# Mutating an antibody against Glutaredoxin-C13

The target is Glutaredoxin-C13 from Arabidopsis thaliana: MDKVMRMSSEKGVVIFTKSSCCLCYAVQILFRDLRVQPTIHEIDNDPDCREIEKALLRLGCSTAVPAVFVGGKLVGSTNEVMSLHLSGSLVPLIKPYQSILY

The starting antibody Fv, with heavy (HC) and light (LC) chains each numbered sequentially, is: VH: EVQLVESGGGLVKPGGSLKLSCAASGFTFSDYYMSWVRQTPEKRLELVAHIEYDDSNKYYPDTVKGRFTISRDNAKNTLYLQMSSLKSEDTAMYYCTRVMGFNQAPSYWGQGTTLTVSS VL: DIVMTQSHKFMSTSVGDRVSITCKASQDVGIWLAWYQQRPGQSPKLLIYSLLFRYTGVPDRFTGSGSGTDFTFTISSVQAEDLAVYYCQQAHESLSTFGGGTKLEIK

Folding the sequences together gives this model.
Amino acid sequence: MDKVMRMSSEKGVVIFTKSSCCLCYAVQILFRDLRVQPTIHEIDNDPDCREIEKALLRLGCSTAVPAVFVGGKLVGSTNEVMSLHLSGSLVPLIKPYQSILY
Amino acid sequence: EVQLVESGGGLVKPGGSLKLSCAASGFTFSDYYMSWVRQTPEKRLELVAHIEYDDSNKYYPDTVKGRFTISRDNAKNTLYLQMSSLKSEDTAMYYCTRVMGFNQAPSYWGQGTTLTVSS
Amino acid sequence: DIVMTQSHKFMSTSVGDRVSITCKASQDVGIWLAWYQQRPGQSPKLLIYSLLFRYTGVPDRFTGSGSGTDFTFTISSVQAEDLAVYYCQQAHESLSTFGGGTKLEIK
Repeated sequence: MDKVMRMSSEKGVVIFTKSSCCLCYAVQILFRDLRVQPTIHEIDNDPDCREIEKALLRLGCSTAVPAVFVGGKLVGSTNEVMSLHLSGSLVPLIKPYQSILY
Repeated sequence: EVQLVESGGGLVKPGGSLKLSCAASGFTFSDYYMSWVRQTPEKRLELVAHIEYDDSNKYYPDTVKGRFTISRDNAKNTLYLQMSSLKSEDTAMYYCTRVMGFNQAPSYWGQGTTLTVSS
Repeated sequence: DIVMTQSHKFMSTSVGDRVSITCKASQDVGIWLAWYQQRPGQSPKLLIYSLLFRYTGVPDRFTGSGSGTDFTFTISSVQAEDLAVYYCQQAHESLSTFGGGTKLEIK
């Protein structure tokens, strides 16, 4: 739990991923299209991978990956991020972290 | 079934002390943040204490800081609120709440226990 | 402290009407806003979390919207059982705060 809290506490957008995860890739593409460079924590080969997954599920993720944090607070997994985007609520949330130059 | 059952409320004189308890069942208690939220006679809701997964991280508004102490016993599935130096403005219904850690919103509320502080 | 303001203490409506309750935060709370229902004689109950997501078992007629500091809770077709006080809550800070409540009365 403490490891996930430290990894997610960076300012901006933080995404926990696995290399084999198609939805993780889709979420990364979305943030790049929105002019944000997320910090990616790929957990596949981390010796604590199972513990990280358990911690993300405890925090309320519907799946352990992708797990998206904005400003150190959990937003959710793919469904939550996409729902916020479609409703027009994602861009205002990430606006402070958008690159001016893209 | 998720249940939160508060107990320990009552009538106390100003300056007195009281300890509230909340028995939790129907979920993995140690996986959730917990809070005490009070409702005044005017029906205003106020968070008075918040605790993360263990006794390490506790949070209090200035109105009760130094007077109230939240604690939890994860082996007994029990949440506590120790109150001291009680004032008439502490008169309220006190709710035990289970909090979703990712959005810090009380998702389940107990039935409440009443504290009355009067001379 | 983040002050949550519900400008209307009371609202009157009829069964089948669409009603909207507003909430304003004193500073930006992002998407971390929740809505609660308290029926007479009952404890508050979570309806909406993280701006727009319905909690388990909450009917589709309840929706949340808004951004940043200005938030709206809408009941698309009011039912008789919706007689209650509705509270907003910011969950942006560990010390969350609640709005003063809006009592919905059914004619």

Binding has not been measured, so every structure and outcome here is a computed prediction.

## 1. HC 30, HC 31 and LC 91

Is a variant with HC Ser30→Asp, HC Asp31→Phe and LC Ala91→Ser predicted to outperform the starting design? No, it falls far short, and the start remains the working design.

In CDR-H1, Ser30's backbone hydrogen-bonds to the target's Arg58, and Asp31 forms a salt bridge with it. Both links disappear, a likely cost: phenylalanine still lies against the arginine but cannot pair with its charge. LC 91 only grazes the target's Lys73 either way.

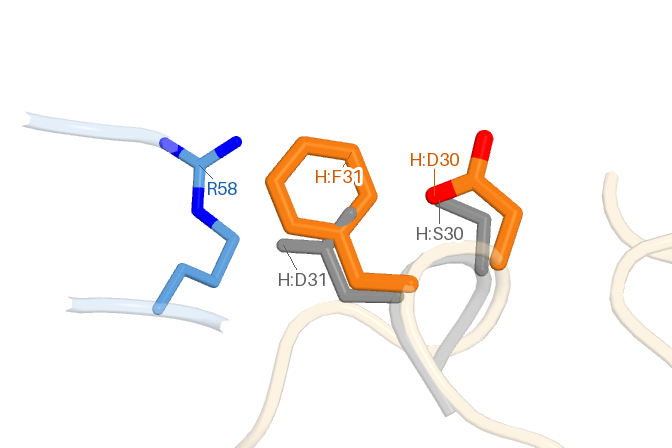
HC Asp31→Phe and Ser30→Asp by target Arg58, with the old binder overlaid on the new pose, old side chains gray, new ones orange and target residues blue. Here and below, any dashes link polar atoms that lie close in one sampled model; the text follows the consensus of the predictions, so the two can differ.

## 2. HC 53, 100 and 102

How would HC Tyr53→Phe, Met100→Gln and Phe102→Gln change engagement with the target? They are predicted to strengthen it, and this becomes the working design.

Position 53, in CDR-H2, extends its packing from the target's Met1 to Arg58 and Leu59. In CDR-H3, position 102 gives up packing on target Leu59, Gly60 and Leu74 but keeps its backbone hydrogen bond with Leu59. Neither residue at 100 makes steady contact. The gain cannot be assigned to one mutation.

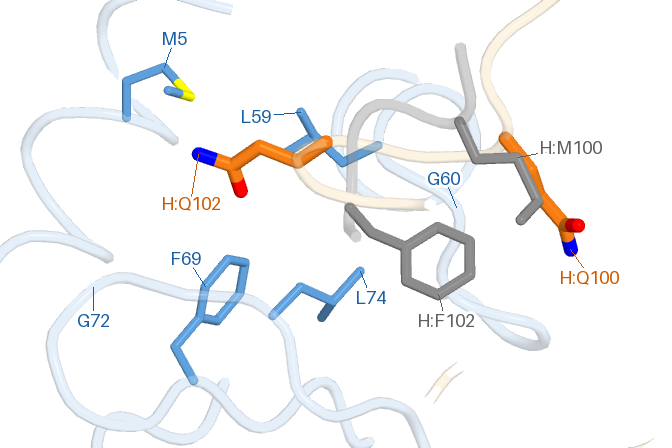
HC Phe102→Gln and Met100→Gln, with target residues including Leu59, Gly60 and Leu74.

## 3. HC 53

Where does HC Phe53→Ile belong: stronger binder, weaker binder or no change? Much weaker, by prediction, so Phe53 stays.

Isoleucine keeps the target's Met1 but loses Arg58 and Leu59. Hydrogen bonds from HC Ser30, HC Gln102 and LC Trp32 also go, while HC Tyr33 and Gln102 meet target Met5. A branched side chain apparently cannot seat the binder as a flat ring does.

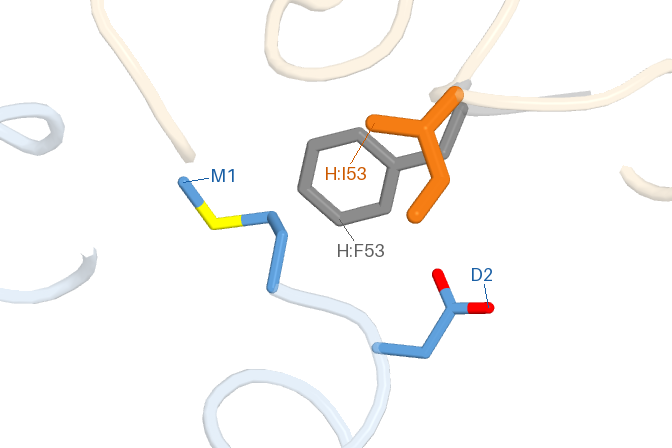
HC Phe53→Ile by target Met1 and Asp2, with the old binder overlaid on the new pose.

## 4. HC 53 and LC 50

Do HC Phe53→Tyr and LC Ser50→Asn weaken the interaction? No, the predicted interaction is essentially unaffected, and the working design stands.

Tyrosine holds the target's Met1 and Arg58, though not Leu59, and Asn50 in CDR-L2 only skims the surface. HC Gln102 and LC Trp32 lose hydrogen bonds without evident cost. Either ring seems acceptable at 53.

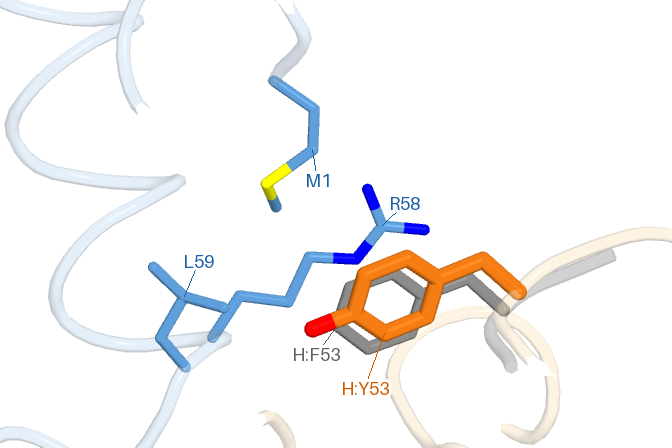
HC Phe53→Tyr with target Met1, Arg58 and Leu59.

## 5. HC 33

Is the HC Tyr33→Asn variant expected to outperform the working design? No, it does far worse and is dropped.

Tyr33, in CDR-H1, only brushes the target's Leu59, yet without it HC Phe53 leaves Arg58 for Asp2 and Met5. HC Ser30 and Gln102 lose their hydrogen bonds, and HC Asp54 approaches the like-charged target Asp2. The tyrosine probably braces its neighbors, so sparse contact need not make a residue dispensable.

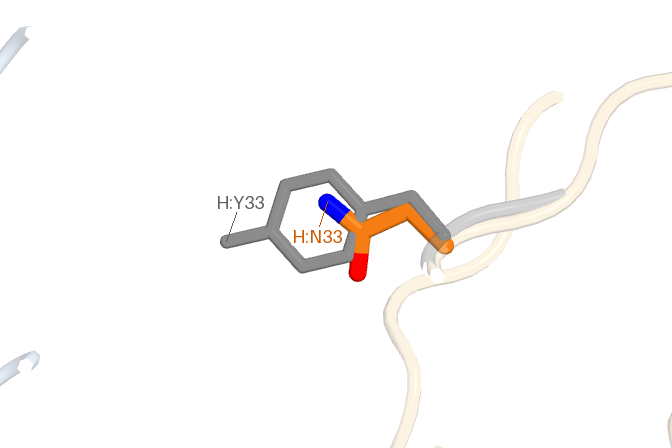
HC Tyr33→Asn, with the old binder overlaid on the new pose and no target residue close enough to draw.

## 6. HC 30 and 53

What would HC Ser30→Asp and Phe53→Gly do to engagement? They weaken it in the prediction, and neither is kept.

Glycine has no side chain to cover the target's Met1, Arg58 and Leu59, and Asp30 loses the bond to Arg58. HC Gln102 and LC Trp32 also lose hydrogen bonds. This fits a need for a ring at 53, although Asp30 may share the blame.

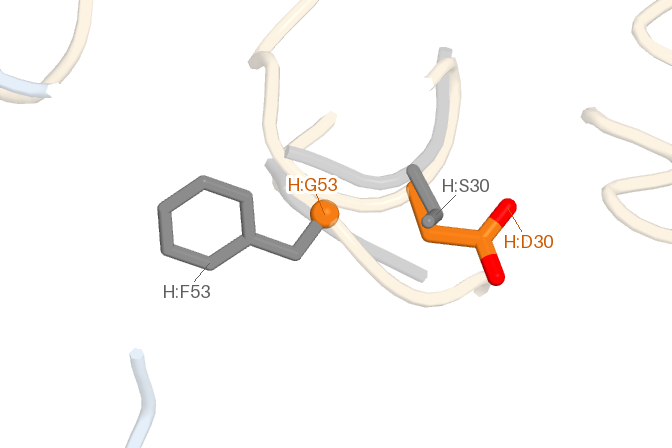
HC Phe53→Gly and Ser30→Asp, with the old binder overlaid on the new pose and no target residue within drawing range.

## 7. HC 30 and 103

Do HC Ser30→Glu and Asn103→Tyr give a stronger binder, a weaker one or no change? The prediction is little change, so neither is adopted.

Glu30 preserves the backbone bond to the target's Arg58. In CDR-H3, Tyr103 rests on target Gly60 and Leu74, where asparagine had no steady partner. These extra contacts bring the pair no net gain.

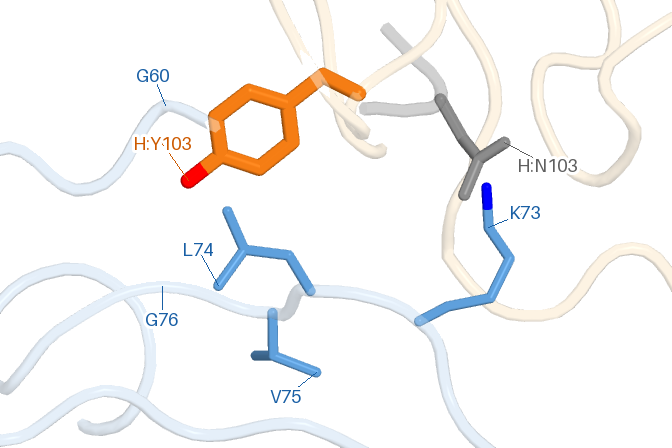
HC Asn103→Tyr with target residues including Gly60, Lys73 and Leu74.

## 8. HC 30

Does HC Ser30→Asn alone weaken the interaction? No, modelled binding is about the same, and Ser30 stays.

The hydrogen bond to the target's Arg58 survives. It uses the backbone, which may explain why some side chains can be exchanged here.

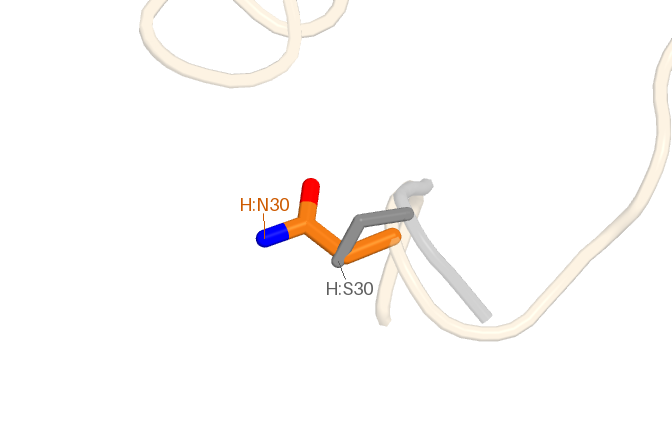
HC Ser30→Asn, with no target residue near enough to draw.

## 9. LC 92

Should we expect the LC His92→Asp variant to bind better than the working design? No, it underperforms and is set aside.

This CDR-L3 position keeps its backbone bond to the target's Lys73, but aspartate forms no salt bridge despite the opposite charge. LC Trp32 gains packing on target Val75 and loses its hydrogen bond to Leu74's backbone. That loss was tolerated in variant 4, so the contacts explain this result only partly.

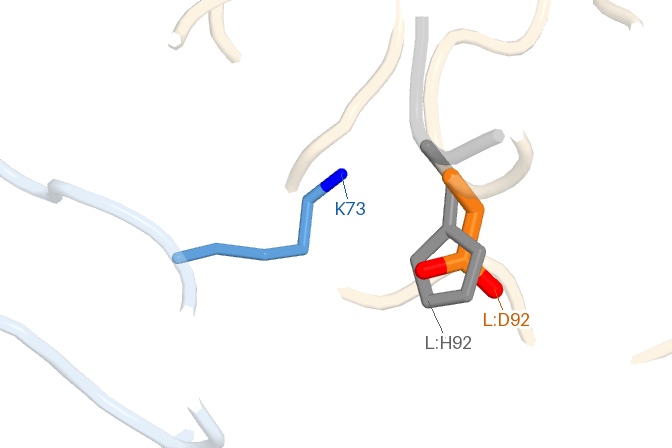
LC His92→Asp with target Lys73.

## 10. HC 99 and LC 53

How would HC Val99→Leu and LC Phe53→Asn alter engagement? Predicted engagement weakens, and both are discarded.

LC Phe53, in CDR-L2, lies across Glu80, Ser83 and Leu84 on a target helix. The smaller, polar asparagine merely grazes Glu80. Since HC 99 makes no steady contact in either form, losing the ring is the likelier cause.

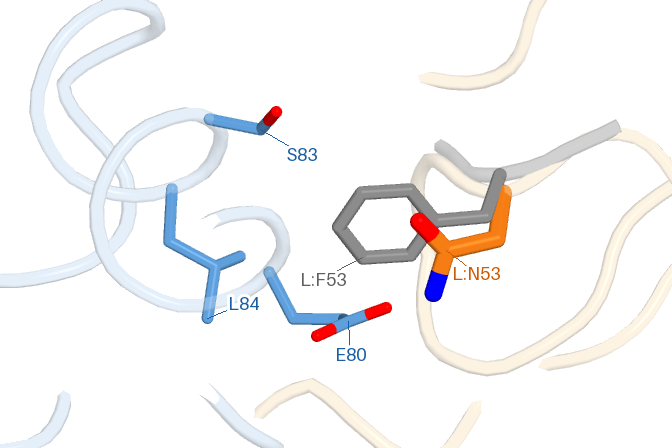
LC Phe53→Asn with target Glu80, Ser83 and Leu84.

## 11. LC 31 and 53

Stronger, weaker or unchanged: what about LC Ile31→Tyr with LC Phe53→Leu? Far weaker in the prediction, so the working design stands.

Ile31, in CDR-L1, packs against the target's Leu84 and Leu93, and Phe53 also covers Leu84. Enlarging one and shrinking the other may spoil this hydrophobic fit. The variant cannot be placed reliably on the target, so its contacts are unknown.

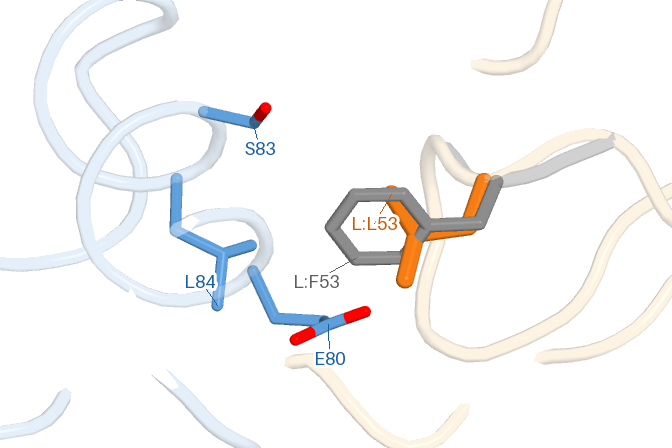
LC Phe53→Leu by target Glu80, Ser83 and Leu84, with the variant overlaid on the earlier design's pose.

## 12. HC 103

Does HC Asn103→Leu weaken the interaction? No, the predicted interaction tightens, making this the working design.

Unlike asparagine, leucine settles on the target's Gly60, and LC Trp32 gains packing on Leu74. Glycine leaves room for a nonpolar neighbor to approach the backbone. Tyrosine also reached it, without a gain alongside Glu30, so leucine's size or shape may matter.

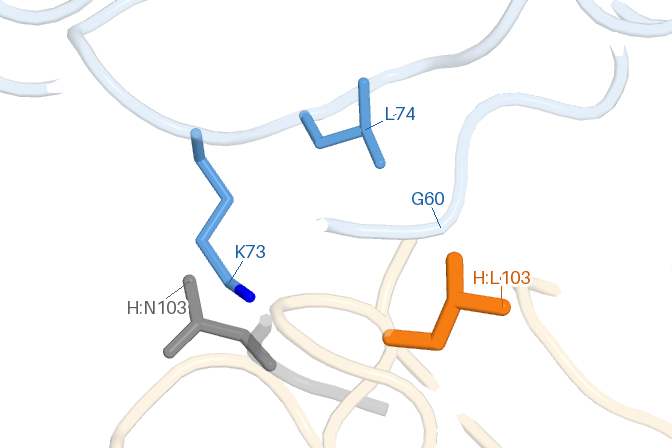
HC Asn103→Leu with target Gly60, Lys73 and Leu74.

## 13. HC 104 and LC 92

Is a variant with HC Gln104→Asn and LC His92→Leu predicted to beat the working design? No, they perform alike, and it is not retained.

Position 104, in CDR-H3, just skims the target's Lys73 either way. His92 now only grazes that lysine, whereas Leu92 packs on it and bonds through its backbone. HC Gln102 loses packing on target Leu59, perhaps offsetting this.

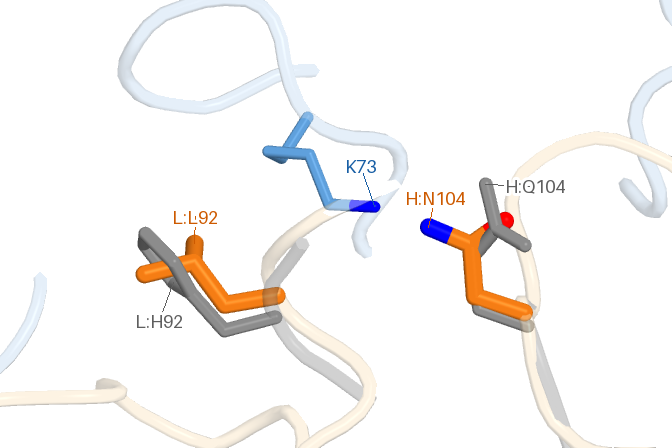
LC His92→Leu and HC Gln104→Asn with target Lys73.

## 14. HC 104, LC 33 and LC 92

How would HC Gln104→Asn and LC His92→Leu affect engagement if joined by LC Leu33→Val? Computed engagement is about unchanged, and none is adopted.

Position 33, in CDR-L1, has no steady target contact before or after. Asn104 and Leu92 only brush the target's Lys73, and LC Trp32 loses packing on Leu74. Leu92's closer contact in the previous variant thus looks fragile.

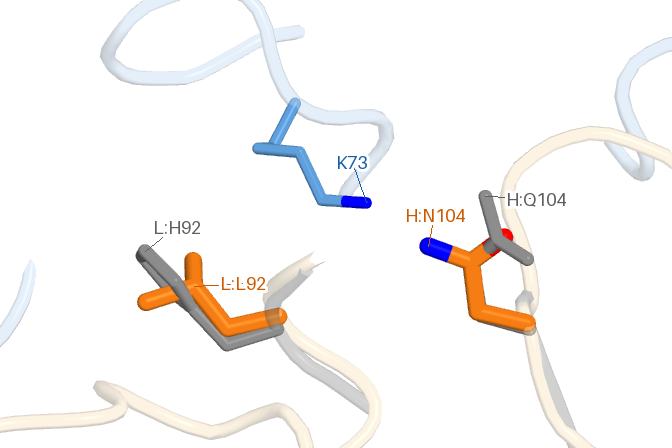
LC His92→Leu and HC Gln104→Asn beside target Lys73.

## 15. HC 30, HC 31 and LC 30

Do HC Ser30→Ala, HC Asp31→Thr and LC Gly30→Ala make a stronger, weaker or equal binder? A far weaker one is predicted, and all are dropped.

CDR-H1 loses its hydrogen bond and salt bridge to the target's Arg58, with neutral Thr31 resting on Met1 instead. HC Phe53 and Gln102 shift toward target Met5, while LC 30 still only grazes Leu93. As in variant 1, releasing Arg58 is the likely problem.

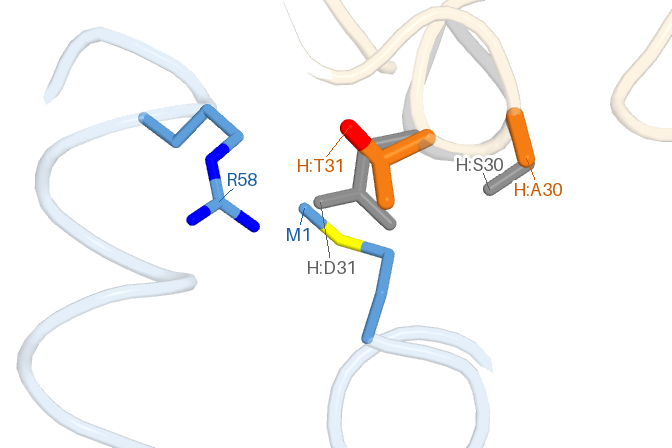
HC Asp31→Thr and Ser30→Ala by target Met1 and Arg58, with the old binder overlaid on the new pose.

## 16. HC 104 and LC 55

Do HC Gln104→Asn and LC Tyr55→His weaken the interaction? No, it is predicted to tighten, and both are carried forward.

Neither Asn104 nor His55, in CDR-L2, steadily touches the target. Elsewhere, LC Leu52 gains packing on target Ser87 and LC His92 on Lys73, while LC Ala91 loses a backbone bond to Lys73. The benefit is presumably indirect, and neither mutation is tested alone.

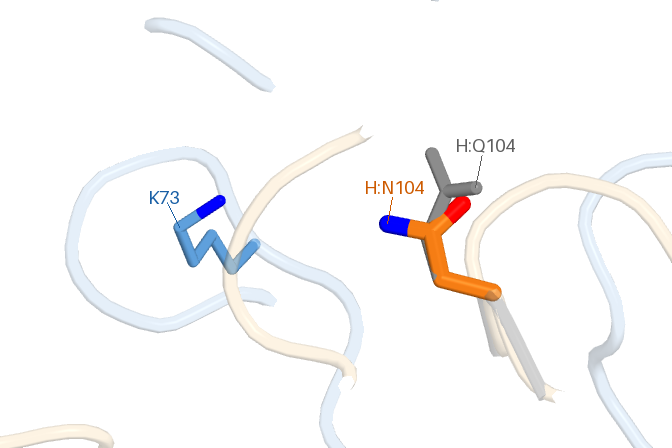
HC Gln104→Asn with target Lys73.

## What does this target want?

The best design is variant 16, confidently modelled and predicted to bind far better than the start. It carries HC Tyr53→Phe, Met100→Gln, Phe102→Gln, Asn103→Leu and Gln104→Asn, plus LC Tyr55→His.

Its sequence is: VH: EVQLVESGGGLVKPGGSLKLSCAASGFTFSDYYMSWVRQTPEKRLELVAHIEFDDSNKYYPDTVKGRFTISRDNAKNTLYLQMSSLKSEDTAMYYCTRVQGQLNAPSYWGQGTTLTVSS VL: DIVMTQSHKFMSTSVGDRVSITCKASQDVGIWLAWYQQRPGQSPKLLIYSLLFRHTGVPDRFTGSGSGTDFTFTISSVQAEDLAVYYCQQAHESLSTFGGGTKLEIK

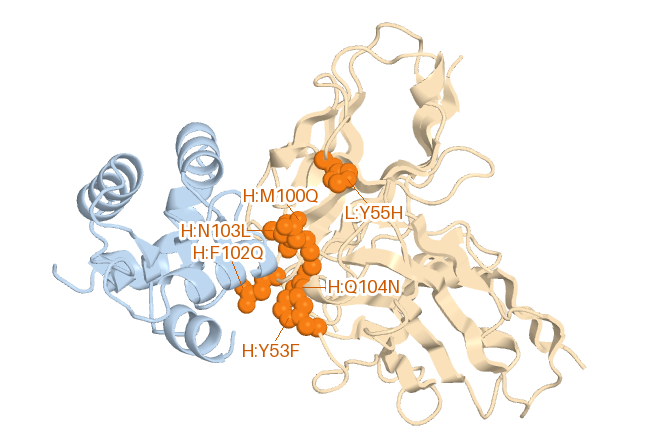
The final complex, with the target pale blue, the binder pale orange and side chains that differ from the start as orange spheres.

Around the target's Met1 and Arg58–Gly60, the predictions favor acidic HC Asp31 paired with Arg58, a backbone bond from HC 30, and aromatic rings at HC 33 and 53. They also favor leucine at HC 103 against Gly60, with HC Gln102 bonding to the backbones of Leu59 and Leu74.

On the light chain, they favor keeping Ile31, Leu52 and Phe53 over the hydrophobic patch around target Leu84, and Trp32 against Lys73, Leu74 and Leu93. They disfavor aspartate at LC 92, removing the rings at HC 33, HC 53 or LC 53, and combinations that give up the Arg58 salt bridge.